# Replacing residues in a nanobody against a Cu-Zn superoxide dismutase

A leucine on one strand of the target offers its hydrophobic side chain to several binder residues at once. The target is a Cu-Zn family superoxide dismutase from Actinomycetes, and the binder is a 118-residue nanobody with three binding loops, CDR1 to CDR3. All structures and binding effects here are computed, not measured.

Target sequence: MRRLPLAATGVAAVLVLATGSTAPAGADPVNSLSTDSIPVLTVGRFAPYAEGAKAVTHDPKLVPTGAGVTVAATHVRRGGTLVLLAVRGLVPGRTYGAHAHTKPCGPAPADSGPHFQNVLDPVQPSVDPKYANAANEIWLDFTTNRHGVALSKTVVPWHFGARRARSVVIHFEKTSTHQGHAGTAGARLACVNVAF

Starting binder: QVKLEESGGGLVQAGGSLRLSCAASGSTFSLSIMGWFRQAPGKEREFVADIAVFGFYIYYADSVKGRFTIYRDNYKNTVYLQMNSLKPEDTAVYYCNAQSFNGGGDYWGQGTQVTVSS

In silico complex, binder last:
């Protein structure tokens, strides 16, 4: 249980401040196994991979070194999870796909593993829209404004259990919903480690 | 959808101040960034200032930095532009702009005239 200090220039995420404290003391003792870190706030700047890097770019042309990222998540009513992504310094006027992934960022784009799914598709790689969809996965697609800035959010109707996402990956294209391609968004451009 | 209504424009002497307001109505929970642009006669529309929900991000054009302040009341879905030390070159129609989360929309008001006399 850790205070996340965050005074970036400008303002820290209000979601974090609104519930600043952890869940009530009567929360399930299992949640105190130190694997549940929601609410979470991760702030980073993209750079080429280095050991211990928080945010990694695999394509500096489309996600430049020094570009900023913020990921926040909090629990909401009816067992839901709100996830918020903010970026700055990306290519202006461009649409990117973004998803939560199962593994931490590594030197190779594939090191982040597949998309995190609440109900796991028994067929991998998953492109079945019964599983690869915005309710079962965390999709955070965005289009940057004329200054390379974007905010995206999603609410999924579940909390993480024992399996948790470990990263958010930014992709080349917006996320497809088409049969046979559901959840795909092209090349993995960048990755941010998030301890969901 | 979202409707934006600007107010607060008018005539002011150089060195004076005005505060512009932009009230958003409709699907306002989807709005992530609001801001101001301006267009002088015979010129292209230019950026003035942006503010993200809850102040995550604030950005000013270099020409107004230090003189203009943008701020946002998320409960009223209203963004304000406090314009101080006004110059004749600030004379323009000022447009409110709003952007949705996830790239879902880009909305514009009808504009409010600001005229700075010397």
């Amino acid at each position: 249980m850790r205070r996340l200090p965050l005074a970036a220039t400008g303002v820290a995420a209000v979601l974090v401040l609104a519930t600043g404290s952890t869940a009530p003391a009567g929360a399930d003792p299992v949640n105190s196994l130190s694997t549940d870190s929601i609410p979470v706030l991760t702030v980073g700047r993209f750079a080429p991979y280095a050991e211990g890097a928080k945010a990694v770019t695999h394509d500096p042309k489309l996600v430049p070194t020094g570009a900023g990222v913020t990921v926040a998540a909090t629990h909401v009513r009816r067992g839901g999870t709100l996830v918020l992504l903010a970026v700055r310094g990306l290519v202006p006027g461009r649409t990117y796909g973004a998803h939560a992934h199962t593994k931490p960022c590594g030197p190779a784009p594939a090191d982040s593993g597949p998309h995190f799914q609440n109900v796991l598709d028994p067929v991998q790689p998953s492109v079945d829209p019964k599983y690869a969809n915005a309710a079962n996965e965390i999709w955070l697609d965005f289009t940057t404004n004329r200054h390379g800035v974007a905010l995206s959010k999603t609410v999924v109707p579940w909390h993480f259990g024992a399996r948790r996402a470990r990263s958010v990956v930014i992709h080349f294209e917006k996320t497809s919903t088409h049969q046979g391609h559901a959840g795909t968004a092209g090349a993995r451009l960048a990755c941010v480690n998030v301890a969901f | 959808q979202v409707k934006l209504e600007e107010s607060g424009g008018g005539l002011v002497q150089a060195g004076g101040s005005l505060r512009l307001s932009c009230a958003a109505s409709g699907s306002t929970f989807s709005l992530s960034i609001m801001g101001w642009f301006r267009q002088a006669p015979g010129k292209e529309r230019e950026f003035v200032a942006d503010i993200a929900v809850f102040g995550f991000y604030i950005y000013y054009a270099d020409s107004v930095k230090g003189r203009f302040t943008i701020y946002r009341d998320n409960y009223k879905n209203t963004v304000y532009l406090q314009m101080n030390s006004l110059k004749p070159e600030d004379t323009a129609v000022y447009y409110c702009n709003a952007q949705s989360f996830n790239g879902g929309g880009d909305y514009w008001g009808q504009g409010t005239q600001v005229t700075v006399s010397s």

That leucine, Leu151, initially meets binder Ser32, Ile33 and Phe101. Binder Asn102 hydrogen-bonds to the target backbone, while the binder's Phe37, Phe47 and Tyr59 rest against a target loop carrying Arg146 and His147.

## Phe54 to Pro

Within the binder, changing Phe54 to Pro greatly decreases predicted affinity. Phe54, in CDR2, lies against target Val14, whereas the mutant cannot be placed reliably. Proline removes the aromatic ring and restricts the backbone, and either could matter.

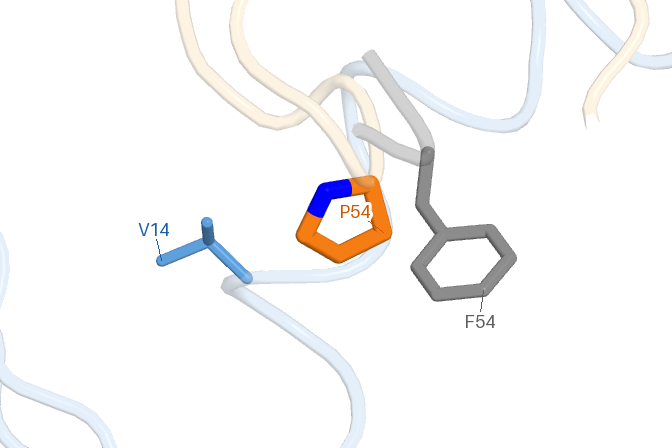
Phe54 to Pro beside target Val14, with the old side chain gray, the new one orange and target residues blue. The close-ups each come from a single predicted structure, whose polar contacts are dashed; the text goes by what most predictions agree on, which may be fewer bonds.

## Phe56 to Trp, Phe101 to Asp, Asn102 to Ser, Gly103 to Leu

Against the starting design, this mutant is predicted to bind far more weakly. Binder Phe101 originally covers target Leu151, Ser152 and Lys153, and Asn102 bonds to the backbone of target Asp141, Leu151 and Lys153. No dependable complex emerges, perhaps because aspartate suits that surface poorly or serine lacks asparagine's reach.

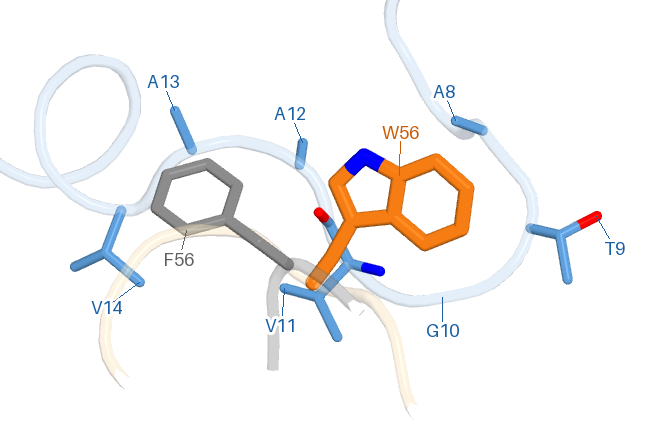
Phe56 to Trp, overlaid on the earlier pose, near target Ala8 through Val14.

## Ala52 to Ser, Phe54 to Gly, Phe56 to Ile, Phe101 to Trp

Modelled binding after these replacements is far worse than that of the starting design. They remove two CDR2 rings near target Val14 and enlarge the CDR3 ring over target Leu151. With the mutant's position uncertain, no single replacement can be blamed.

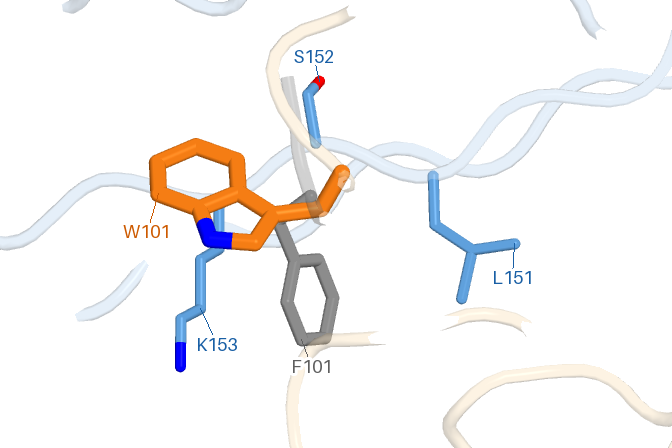
Phe101 to Trp, overlaid on the earlier pose, beside target Leu151, Ser152 and Lys153.

## Ile33 to Trp, Tyr59 to Leu

This pair seems to diminish predicted affinity sharply and leaves no clear binding arrangement. Binder Ile33 originally touches target Leu151, and Tyr59 meets target His147. Tryptophan may crowd the first site, while leucine offers no flat ring to the second.

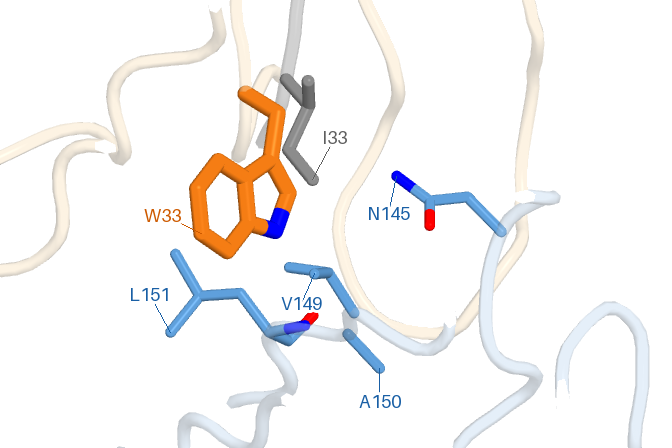
Ile33 to Trp near target Asn145, Val149, Ala150 and Leu151.

## Ile33 to Phe, Val53 to Ala, Gln99 to Glu, Asp106 to Glu

These replacements greatly weaken computed binding. They alter the binder's packing against target Leu151 and put a charge where Gln99 hydrogen-bonds to target Asn145. Glutamate lacks glutamine's hydrogen-bond donor, a possible cost, but there is no trustworthy structure to check.

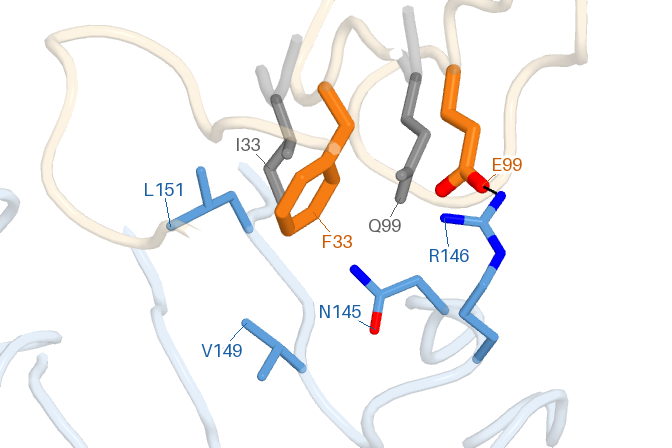
Ile33 to Phe and Gln99 to Glu near target Asn145, Arg146, Val149 and Leu151.

## Ile33 to Leu

Changing Ile33 to Leu alone greatly decreases expected affinity, and the binder no longer docks convincingly. The two side chains are equal in size but branch differently, suggesting that shape matters beside target Leu151.

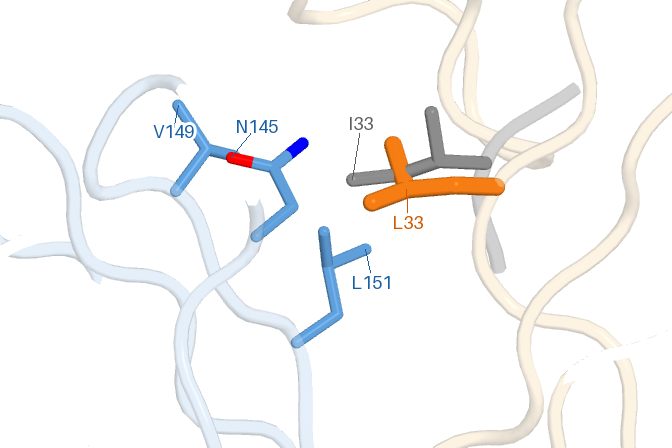
Ile33 to Leu near target Asn145, Val149 and Leu151.

## Ile33 to Leu, Tyr59 to Gln

Compared with the starting design, this mutant is predicted to be far weaker, again without a settled placement. Glutamine replaces the ring against target His147, but Ile33 to Leu already does badly alone, so glutamine's contribution is unknown.

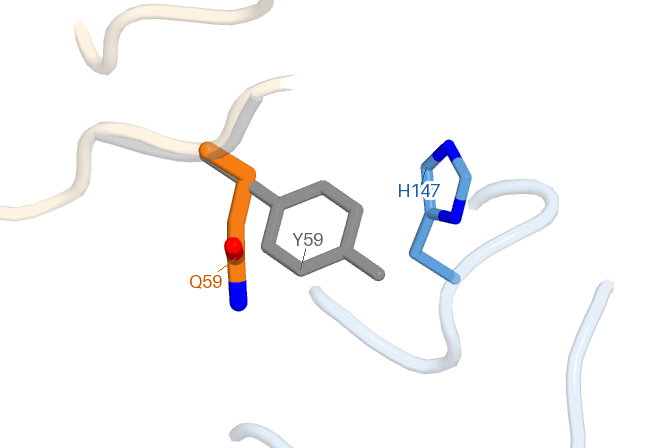
Tyr59 to Gln, overlaid on the earlier pose, beside target His147.

## Phe29 to Asn, Phe54 to Gly, Phe56 to Tyr, Tyr57 to His

Predicted binding is far worse than at the start, and the new contacts are unresolved. Binder Phe54 originally meets target Val14, and Tyr57 meets target Val149. A more polar, flexible CDR2 may suit these hydrophobic partners less well.

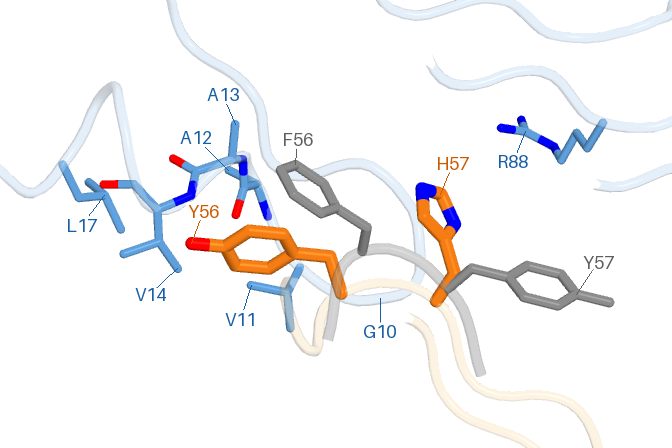
Tyr57 to His and Phe56 to Tyr, overlaid on the earlier pose, near target Gly10 through Val14, Leu17 and Arg88.

## Ala52 to Ser, Phe54 to Gly, Phe56 to Ile, Gln99 to Glu

This combination appears to diminish computed affinity severely, yielding no credible complex. It takes away the rings near target Val14 and alters the hydrogen-bond partner of target Asn145, effects that cannot be separated here. The starting design remains the best design so far.

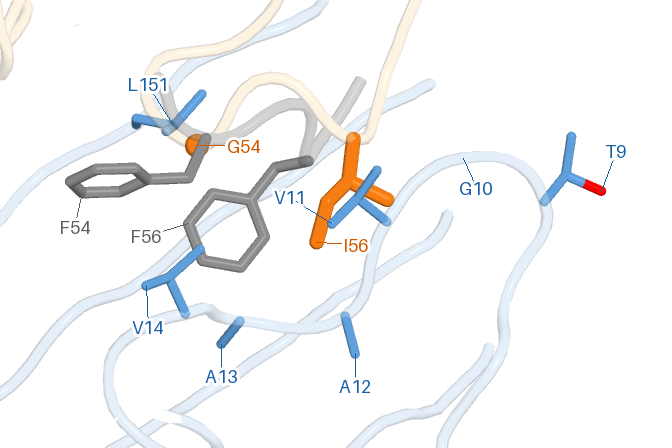
Phe56 to Ile and Phe54 to Gly, overlaid on the earlier pose, near target Thr9 through Val14 and Leu151.

## Phe29 to Asn

Phe29 to Asn improves predicted binding. This CDR1 position keeps its backbone hydrogen bond to target Lys153 as the binder shifts, so the contacts do not explain the gain. The mutant becomes the best design so far.

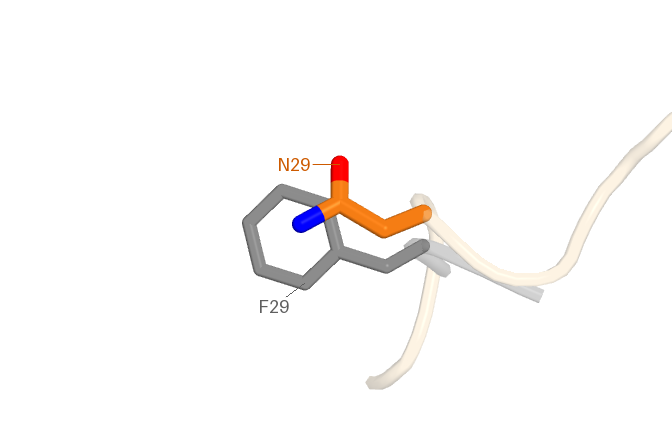
Phe29 to Asn, with no target residue close enough to draw.

## Tyr57 to Phe

Within the Asn29 binder, changing Tyr57 to Phe greatly decreases predicted affinity. Without its hydroxyl, the ring leaves target Val149 for Thr70 and Ala86. Binder Ile33 gains contact with target Ala150, but Asn29 loses its bond to target Lys153. The losses apparently outweigh the gains, and the replacement is dropped.

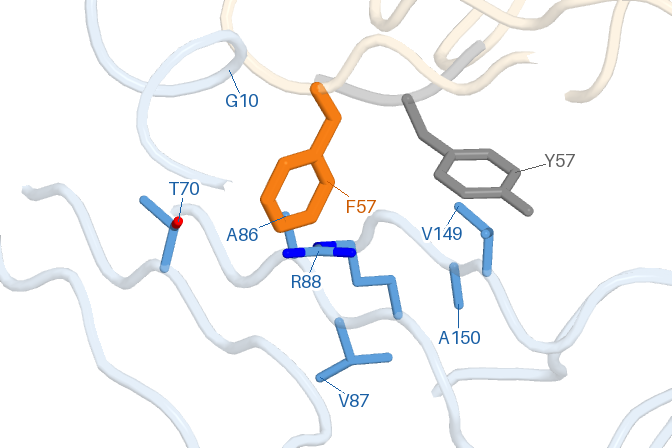
Tyr57 to Phe among target residues including Thr70, Ala86, Arg88 and Val149.

## Ile33 to Phe, Phe54 to Val, Tyr57 to Phe, Gly103 to Glu

Against the best design so far, this mutant is predicted to bind more strongly, and all four replacements carry forward. The binder repositions, setting Phe33 against target Val149, Val54 against target Leu151 and Phe57 against target Arg88. Where glycine only grazed target Thr143, Glu103 reaches target Asp141, Phe142 and Lys174, despite sharing the aspartate's negative charge.

New hydrogen bonds also join binder Asp50 to target His147, and binder Asn102 to target Thr143 and Ser152. This broader network plausibly explains the gain, though no replacement earns sole credit. Tyr57 to Phe, harmful alone, is accommodated in this company.

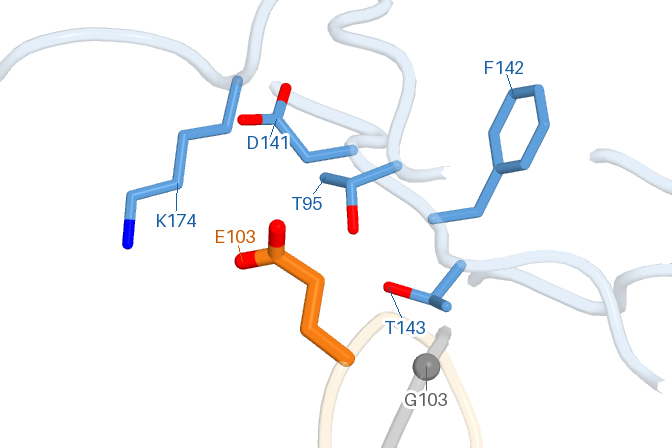
Gly103 to Glu near target Thr95, Asp141, Phe142, Thr143 and Lys174.

## Asn29 to Phe, Ala52 to Ser

Modelled binding after this pair is better than that of the best design so far, and both are kept. The restored Phe29 retains the backbone bond to target Lys153, and Ser52, like alanine, only brushes target Leu151. The binder shifts, but these contacts offer no explanation. An earlier helpful replacement can evidently become dispensable as other residues change.

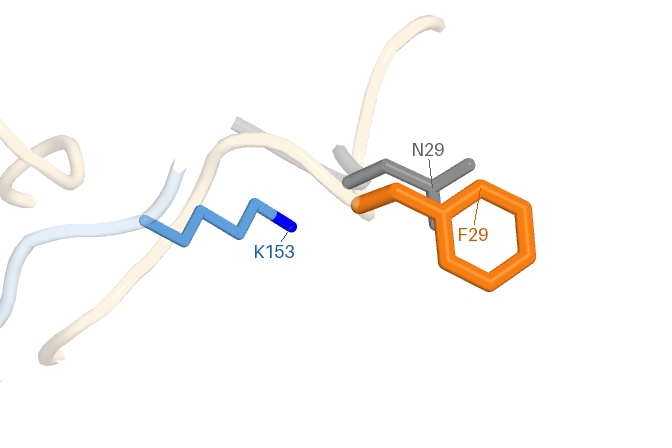
Asn29 to Phe beside target Lys153.

## Phe56 to Thr, Tyr59 to Leu

These replacements seem to diminish predicted affinity greatly and are discarded. The mutant has no well-defined placement. Binder Phe56 had no consistent partner, making the loss of Tyr59's ring against target His147 the likelier, though unproven, cause.

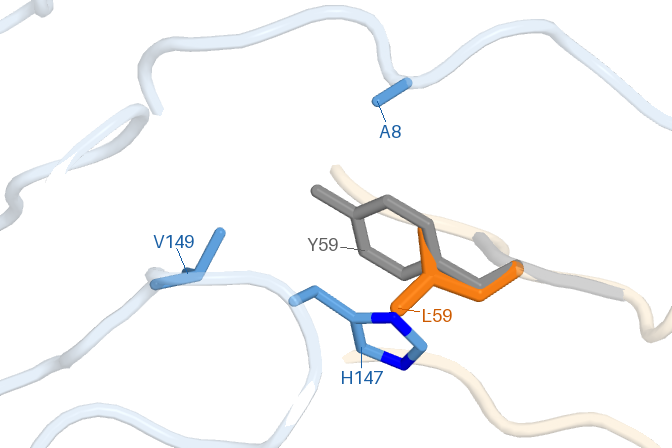
Tyr59 to Leu, overlaid on the earlier pose, near target Ala8, His147 and Val149.

## Val54 to Ser, Gly55 to Ser, Phe101 to Val, Glu103 to Gln

This set greatly weakens computed binding and is not kept. The binder moves, and neither serine engages the target consistently. Val101 still meets target Leu151 and Lys153 but loses Ser152. Gln103 removes the like charge beside target Asp141 but loses target Lys174. Reduced contact may outweigh any relief from repulsion.

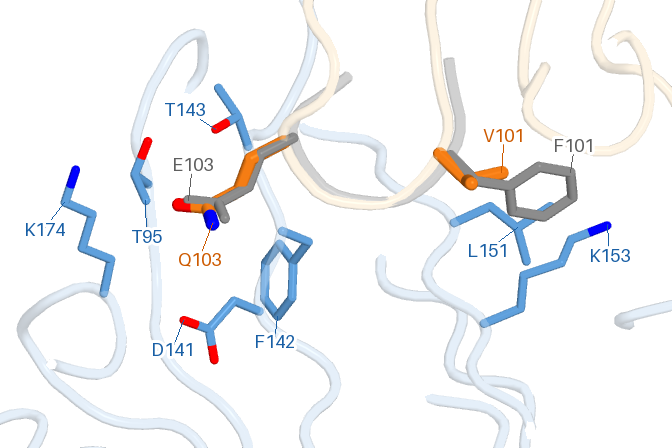
Glu103 to Gln and Phe101 to Val near target residues including Asp141, Leu151, Lys153 and Lys174.

## Asn102 to Leu

Changing binder Asn102 to Leu greatly decreases predicted affinity, leaving no reliable complex. Asparagine's side chain hydrogen-bonds to target Ser152 and the backbone of target Asp141 and Lys153, while its own backbone pairs with target Thr143 and Leu151. Leucine is similar in size but lacks the amide, which probably anchors CDR3.

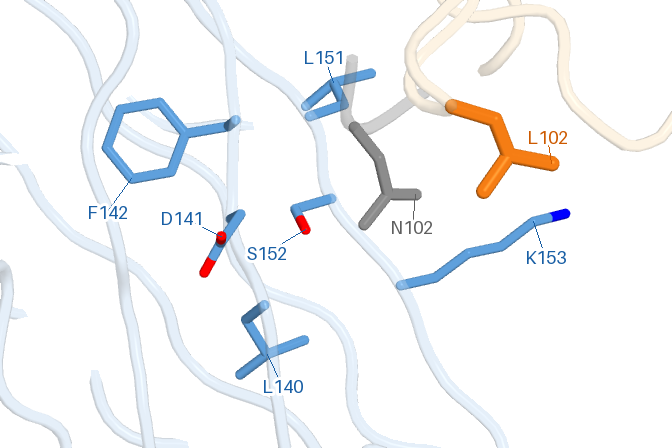
Asn102 to Leu, overlaid on the earlier pose, near target Leu140 through Phe142 and Leu151 through Lys153.

## What this target wants

The best design overall carries Ile33 to Phe, Ala52 to Ser, Phe54 to Val, Tyr57 to Phe and Gly103 to Glu. It is predicted to bind far better than the start, with a confidently modelled interface.

Final binder: QVKLEESGGGLVQAGGSLRLSCAASGSTFSLSFMGWFRQAPGKEREFVADISVVGFFIYYADSVKGRFTIYRDNYKNTVYLQMNSLKPEDTAVYYCNAQSFNEGGDYWGQGTQVTVSS

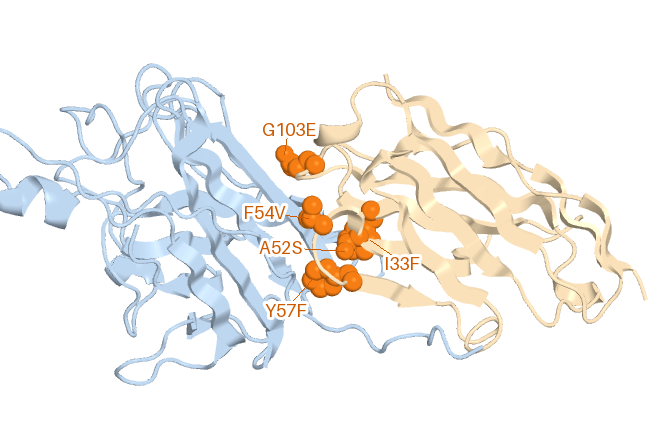
The final complex, with the target pale blue, the binder pale orange and side chains that differ from the start as orange spheres.

The predictions favor a CDR3 with asparagine at 102 to bond with the target backbone, flanked by Phe101 over target Leu151 to Lys153 and Glu103 reaching target Lys174. Of these, only the asparagine is tested alone.

Around the target's Asn145 to His147 loop, the favored binder supplies hydrogen bonds from Gln99 and Asp50 and rings from Phe37, Phe47 and Tyr59. Its Phe33 and Phe57 cover target Val149, an arrangement that arrives together with Val54 and Glu103.

The predictions argue against leucine at binder position 102, proline at 54, and either Ile33 to Leu or Tyr57 to Phe alone. Less directly, they discourage glycine at 54 and losing the rings at 59 or 101.